# Tuning a nanobody against a Leptospira E1-E2 ATPase domain

A loop arginine stands out at this site on the E1-E2 ATPase domain protein of Leptospira interrogans, offering a positive charge beside a largely hydrophobic patch of strands. All structures and binding outcomes here are computed predictions, with no assay behind them.

Target: MNAVRKLLAMVQIRVSVMRNSSIREIPSEEVVPGDILKLSAGDMIPADCILLESKDLFVNEATLTGETFPIEKFIETISKNSSLSQRTNSLWMGTHVVSGEAIALVIQTGKKQNLEKYPKD

Starting nanobody: QVQLQESGGGLVQAGGSLRLSCAASGSTSSIQSMGWYRQAPGKQRELVAHSTDADYIYYADSVKGRFTISRDNAKNTVYLQMNSLKPEDTAVYYCNAYDISGPPGEAGYWGQGTQVTVSS

Backbone model:
């Protein structure tokens, strides 16, 4: 096995998922709709999710909204017409956890990511 | 739209068992994720257990080993078997469901709750 290939595998982003009632780490590319994620500070969010639970959860969403300050995320029912920045119960692929903890349900992965479906602020 | 109806709550002595049921009705063909929350008076609602169509199951640490979530997809019903109940389990238990085929936040549904009271 080529040493360069081994090094590239070492930088693969991994996420904690709950499968078979236990926590497992898997490559972020292997996350599918219906997975339950356990997220904590420093984690990249691998897919669009809805929160099942949060504890003092703050996320950096600058890549999506331009907001550079961490945004608190928490479970609540959101209006259908809410903008992307107003959806405090949702987590977006490519953002990351600044602090706190979350349990999240994966809704959508890959090319059909949600940014096209929601109004901007 | 989807309506959720919980049943099976009641008063039970510590160490006892209860089985909660939650039946989904209405436009249920896209409901792929169901679970249970609970809320004691004056406290925040907390997640108890969650199950998806992919048979992925989550349990809160406080109930792991004592509670079992299961689903009957033919009846669009989720169950919570609660064993070895403690006074700390006293709460209103809420059923919840998500349509994971649609956008986040638009698919969430909640029942009205069923009271569980565990006496010492």
């Amino acid at each position: 096995m080529n040493a360069v290939r081994k090094l590239l595998a070492m930088v693969q982003i991994r996420v904690s998922v709950m499968r078979n009632s236990s926590i497992r780490e898997i490559p972020s590319e292997e996350v599918v709709p219906g997975d339950i994620l356990k997220l904590s500070a420093g984690d990249m969010i691998p897919a669009d999710c809805i929160l099942l639970e949060s504890k003092d959860l703050f996320v950096n969403e600058a890549t999506l909204t331009g907001e550079t300050f961490p945004i608190e995320k928490f479970i609540e029912t959101i209006s259908k017409n809410s903008s992307l920045s107003q959806r405090t119960n949702s987590l977006w692929m490519g953002t990351h956890v600044v602090s706190g903890e979350a349990i999240a349900l994966v809704i959508q992965t890959g090319k059909k990511q949600n940014l096209e479906k929601y109004p901007k602020d | 739209q989807v309506q959720l109806q919980e049943s099976g709550g009641g008063l039970v002595q510590a160490g006892g068992s209860l089985r909660l049921s939650c039946a989904a009705s209405g436009s249920t063909s896209s409901i792929q994720s169901m679970g249970w929350y609970r809320q004691a008076p004056g406290k925040q609602r907390e997640l108890v257990a969650h199950s998806t169509d992919a048979d992925y199951i989550y349990y809160a640490d406080s109930v792991k080993g004592r509670f079992t979530i299961s689903r009957d997809n033919a009846k669009n019903t989720v169950y919570l078997q609660m064993n070895s109940l403690k006074p700390e389990d006293t709460a209103v238990y809420y059923c919840n469901a998500y349509d994971i085929s649609g956008p986040p936040g638009e698919a969430g549904y909640w029942g009205q709750g069923t009271q569980v009271t565990v006496s010492s």

Numbering is sequential along each chain, not Kabat or IMGT. Target residues are labelled as such, and all others belong to the nanobody.

The starting design is the first lead. Its framework Tyr37 and Leu47 rest on target Leu52, while CDR2 covers target Gly34 and Ile36. In CDR3, Tyr98 and Ile100 share target Leu105, and Glu106 forms a salt bridge with that arginine, target Arg87.

## 1. Y56I, Y58H, P104E

Given Y56I, Y58H and P104E, the mutant is expected to bind less well than the current lead. In CDR2, Ile56 trades the tyrosine's contacts with target Arg19, Gly34 and Asp35 for target Ile36. His58 keeps the old packing and adds a hydrogen bond to target Glu53. Glu104, however, loses the proline's backbone bond to target Arg87 and its packing on target Ile107 and Tyr118, perhaps because a carboxylate suits that greasy spot poorly.

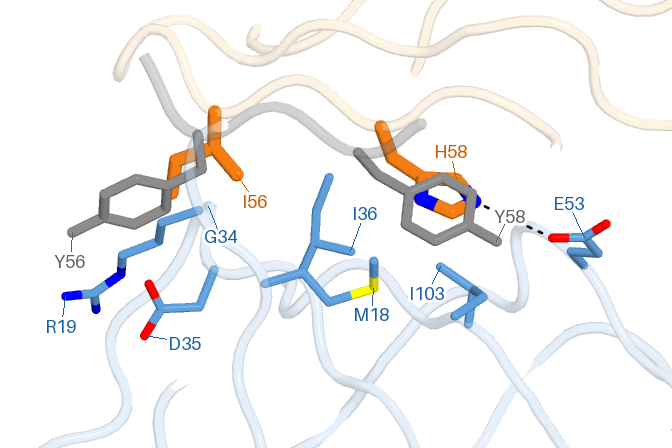
Y56I and Y58H near target Met18, Gly34, Ile36 and Glu53, with old side chains gray, new ones orange and target residues blue. Each close-up shows one of several predicted models, with close polar atoms joined by dashes; the text follows the consensus of the predictions, so the two can differ.

## 2. Y58W

With Y58W alone, the model expects diminished binding. The indole keeps target Met18 and Ile103 but loses target Ile36, and Thr52 stops packing on target Gly34. In this setting, the larger ring may unseat CDR2.

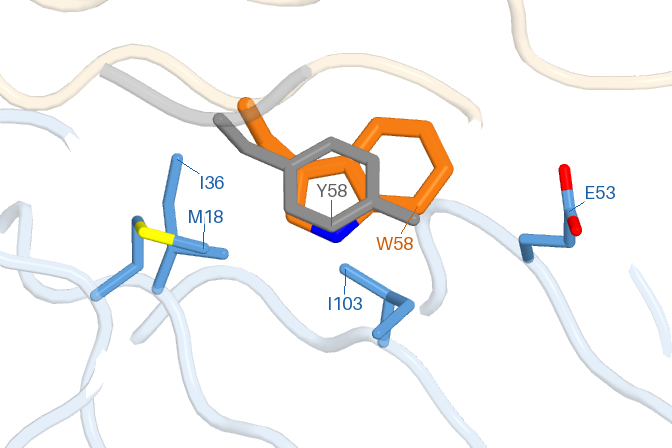
Y58W beside target Met18, Ile36 and Ile103.

## 3. Y56E, Y98G, P103A

For Y56E, Y98G and P103A, the predicted verdict is a severely impaired binder. No reliable pose emerges. Plausibly, Gly98 leaves a hole where tyrosine covered target Ile50, Leu52 and Leu105, and Glu56 brings like charge near target Asp35. Pro103 had only grazed target Tyr118.

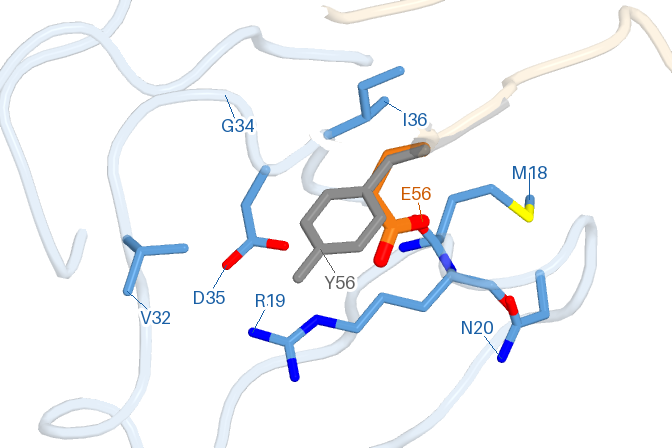
Y56E, overlaid on the earlier pose, near target Arg19, Gly34 and Asp35.

## 4. I57Y, P104G

Predicted binding strength for I57Y with P104G seems level with the current lead. Residue 57 only skims the area around target Met18, before and after. Gly104 gives up the proline's contacts, but the nanobody shifts and framework Arg45 picks up target Ile75, Glu76 and Ile78, which may compensate. The lead stays.

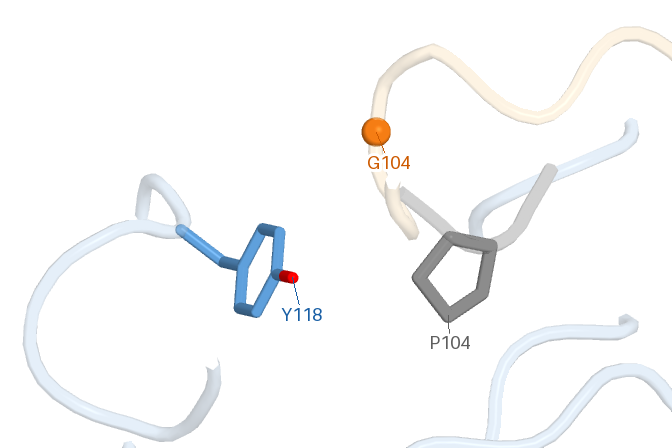
P104G near target Tyr118, with the old binder overlaid on the new pose.

## 5. H50K, P104F

Checked in silico, H50K with P104F looks like a downgrade. His50 in CDR2 had rested on target Ile36 and Leu52, an awkward surface for a charged lysine. In the shifted pose, neither Lys50 nor Phe104 makes lasting contact, and Ile100 leaves target Ile107.

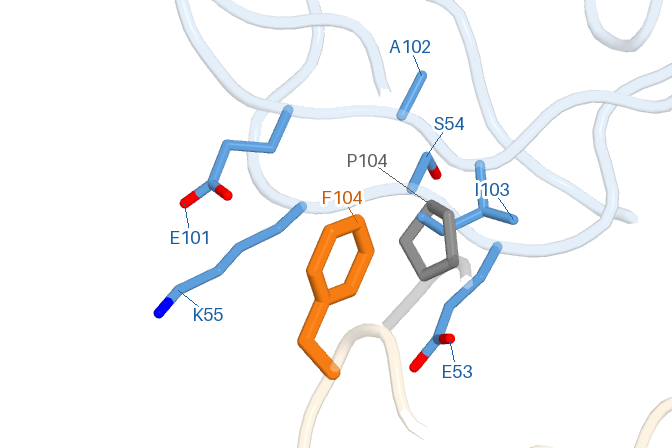
P104F with target Glu53, Lys55 and Ile103, the old binder overlaid on the new pose.

## 6. I57L, Y98R, I100A

Given I57L, Y98R and I100A, the mutant is expected to fall short of the current lead. Leu57 stays peripheral. Arg98 keeps the tyrosine's partners and adds a hydrogen bond to the backbone of target Leu51. Ala100 loses target Leu105 and only brushes target Ile107, and the pose moves. Lost nonpolar coverage and a charge amid aliphatic residues are both possible costs.

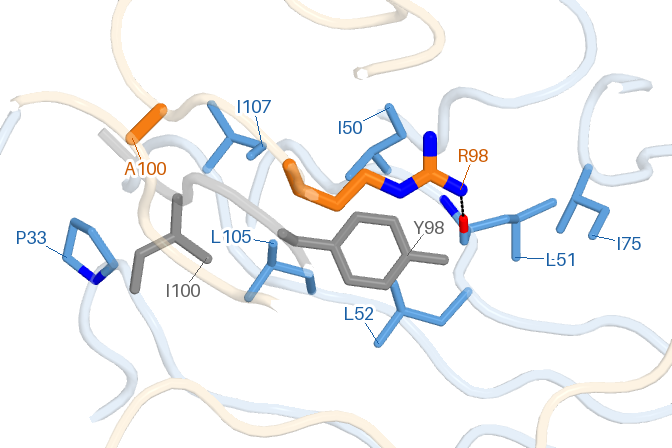
Y98R and I100A near target Ile50, Leu51, Leu105 and Ile107.

## 7. Y58W, I100R, P104I

With Y58W, I100R and P104I, the model expects improved binding. Ile104 packs against target Asp48, Trp92 and Ile107, and its backbone bonds to target Tyr118 as well as Arg87. Unlike proline, isoleucine has a backbone NH to donate, which may help seat the loop. Next door, Gly105 gains a backbone bond to target Asn89.

Arg100 leaves target Leu105 and Ile107 for target Pro33, while Trp58 keeps the tyrosine's partners and adds target Ile23 and Lys38. Since Y58W alone was unfavorable, the gain probably depends on the CDR3 changes, though neither is isolated. All three replacements carry forward.

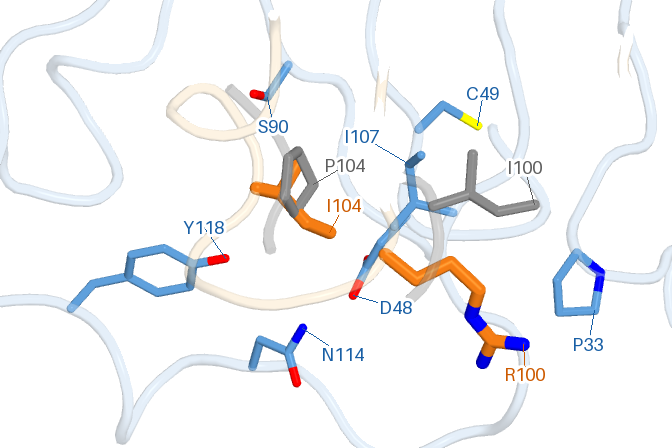
P104I and I100R near target Pro33, Asp48, Ile107 and Tyr118.

## 8. Q32W, I57M

The predicted verdict on Q32W with I57M is an impaired binder. In CDR1, Trp32 adds target Pro33 and Leu105 to the glutamine's contact with target Gly34, while Met57 remains marginal. But Ser33 loses target Leu105, and the bonds from Thr52 to target Gly34 and Ile104 to target Tyr118 disappear. The bulky ring may gain its contacts at its neighbors' expense.

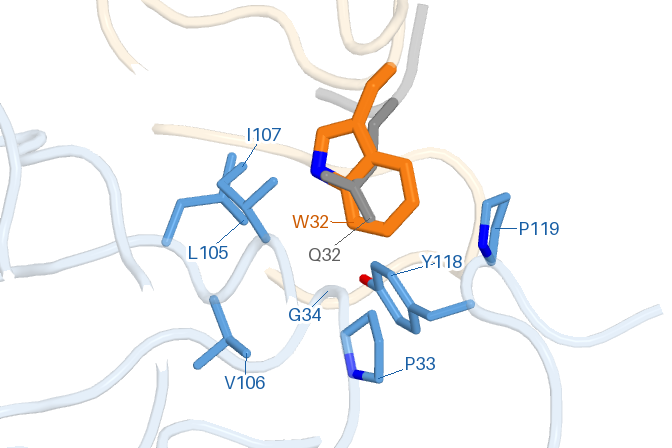
Q32W beside target Pro33, Gly34 and Leu105.

## 9. T52S, Y56N, R100K

Computed binding for T52S, Y56N and R100K seems about equal to the current lead, which is retained. Ser52 preserves the hydroxyl and the bond to the backbone of target Gly34. Asn56 merely brushes the tyrosine's former partners, and Lys100 lets go of target Pro33, suggesting that those contacts matter little.

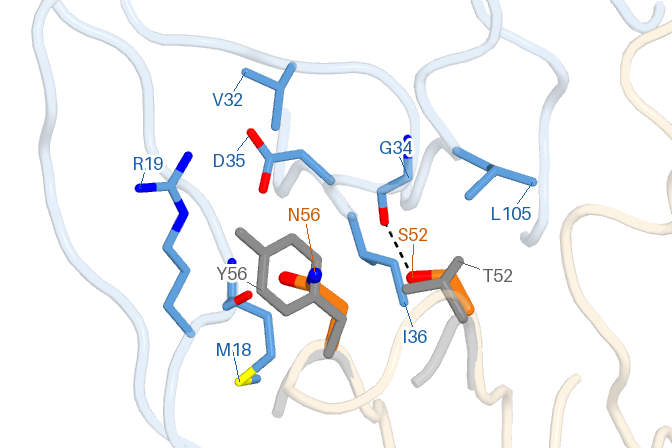
Y56N and T52S near target Arg19, Gly34 and Asp35.

## 10. H50W, W58V, P103S

In silico, H50W, W58V and P103S together look like a major downgrade. The model cannot place the mutant confidently, so any explanation is tentative. Trp50 may crowd target Leu52, Val58 may be too short to span target Met18, Ile36 and Ile103, and Ser103 removes the ring that lay on target Tyr118.

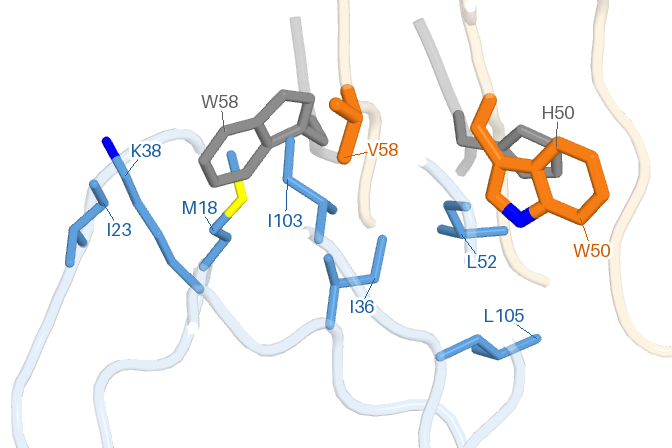
W58V and H50W near target Met18, Ile36, Leu52 and Ile103.

## 11. Q32I

Given Q32I, the mutant is expected to surpass the current lead. Isoleucine keeps target Gly34 and adds target Pro33, without the losses seen alongside tryptophan. A compact nonpolar side chain seems to suit this proline-glycine turn better than a polar amide. This single replacement carries forward.

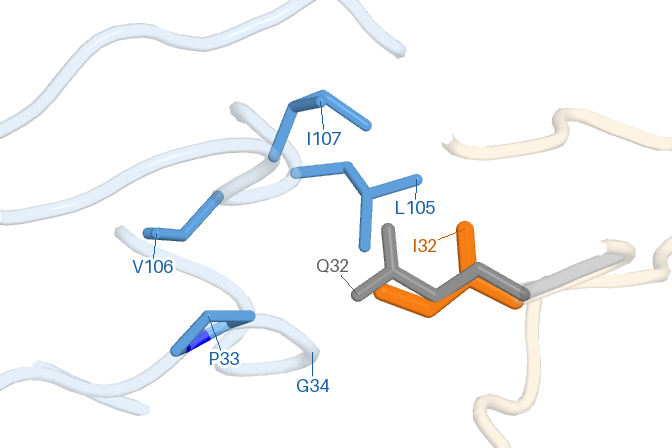
Q32I against target Pro33 and Gly34.

## 12. I32M, H50S, E106K

With I32M, H50S and E106K, the model expects greatly diminished binding. It finds no dependable pose. Charge reversal is an obvious suspect, since Glu106 sat against target Lys80 and Arg87. Yet the replacements also disturb the residues covering target Pro33 and Leu52, so the blame cannot be assigned.

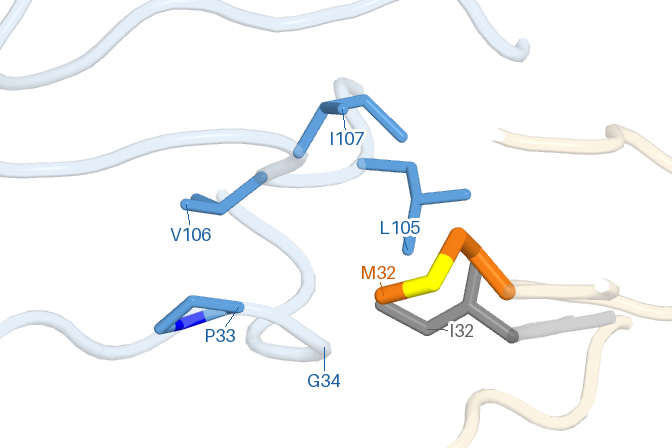
I32M, overlaid on the earlier pose, near target Pro33 and Gly34.

## 13. H50K, I57L

For H50K with I57L, the predicted verdict is a much weaker binder. Lys50 abandons target Leu52 and only grazes target Leu105, while Leu57 loses its already faint contacts. The pose shifts, separating Tyr37 from target Ile75 and Trp58 from target Lys38. With residue 57 so peripheral, the lysine is the likelier cause.

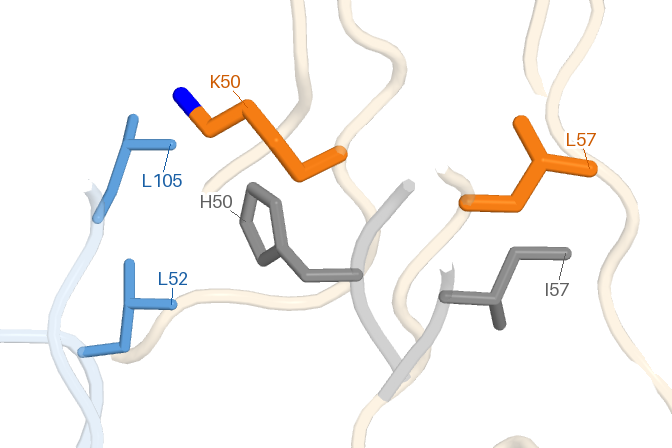
H50K and I57L with target Leu52 and Leu105.

## 14. P103G

Predicted binding strength for P103G seems lower than for the current lead. Glycine loses the proline's packing on target Tyr118, and three residues along, Glu106 loses its salt bridge with target Arg87. The rigid proline probably helps hold CDR3 in shape.

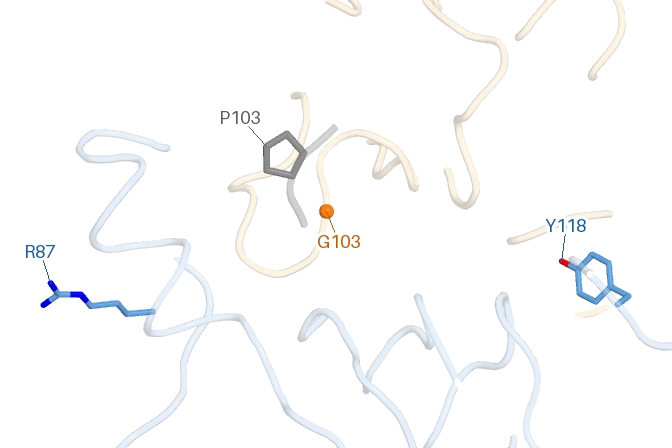
P103G near target Arg87 and Tyr118.

## 15. T52V, Y56F

Checked computationally, T52V with Y56F looks like a steep downgrade. Each replacement removes a hydroxyl. Val52 cannot make the threonine's bond to target Gly34, and Phe56 moves from target Arg19 and Asp35 to that glycine. Ile32 also comes off target Pro33 and Gly34. Because the mutant carrying Asn56 held level, the missing hydroxyl at 52 is the stronger suspect.

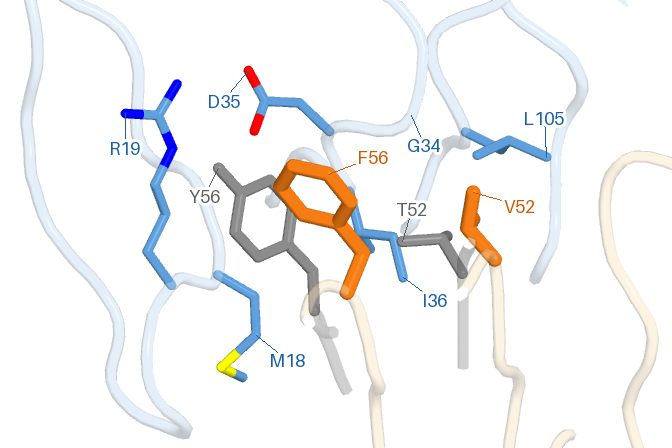
Y56F and T52V near target Arg19, Gly34 and Asp35.

## 16. Y56A, Y98I

Given Y56A and Y98I, the mutant is expected to outperform the current lead. Ala56 exchanges target Arg19 and Asp35 for target Ile36, while Ile98 keeps target Ile50 and Leu105 but releases target Leu52. Thr52 gains target Leu105, and Ala54 gains target Gly34. Trimming two large rings may let the surfaces settle closer, though their contributions are not separated. Both replacements are kept.

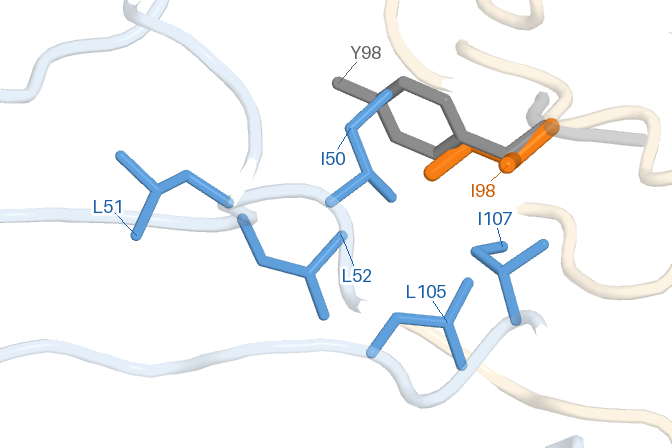
Y98I near target Ile50, Leu52 and Leu105.

## What this target wants

The best design is mutant 16, carrying Q32I, Y56A, Y58W, Y98I, I100R and P104I. It is predicted to bind far better than the start, with a confidently modelled interface.

Final nanobody: QVQLQESGGGLVQAGGSLRLSCAASGSTSSIISMGWYRQAPGKQRELVAHSTDADAIWYADSVKGRFTISRDNAKNTVYLQMNSLKPEDTAVYYCNAIDRSGPIGEAGYWGQGTQVTVSS

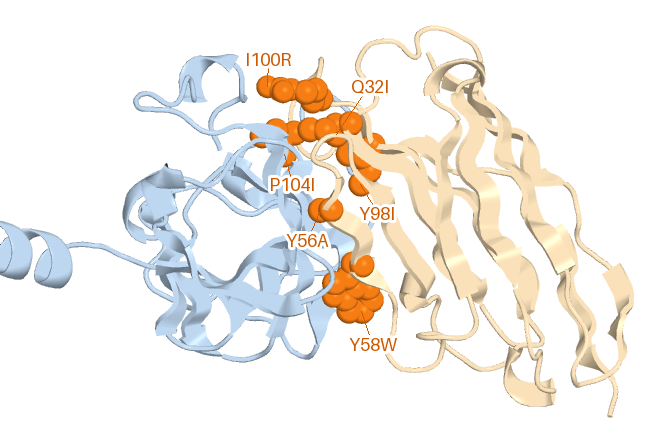
The final complex, with the target pale blue, the nanobody pale orange and side chains that differ from the start as orange spheres.

The predictions favor compact hydrophobic side chains: Ile32 on target Pro33 and Gly34, Ile98 on target Ile50 and Leu105, and Ile104 against target Trp92 and Ile107. Tyr37, Leu47 and His50 stay in place around target Leu52. An aromatic at 58 covers target Met18, Ile36 and Ile103, with tryptophan favored only alongside the altered CDR3. Residue 56 can be small, and the long side chain at 100 appears to contribute little directly.

They also favor preserving the polar anchors: a hydroxyl at 52 for target Gly34, the backbone bonds from 104 and 105, and an acid at 106 for target Arg87, supported by Pro103.

The clearest thing to avoid is glycine at 103. From combined replacements, the predictions also argue against replacing His50, adding tryptophan at 32, removing the hydroxyl at 52, emptying position 98 or reversing the charge at 106.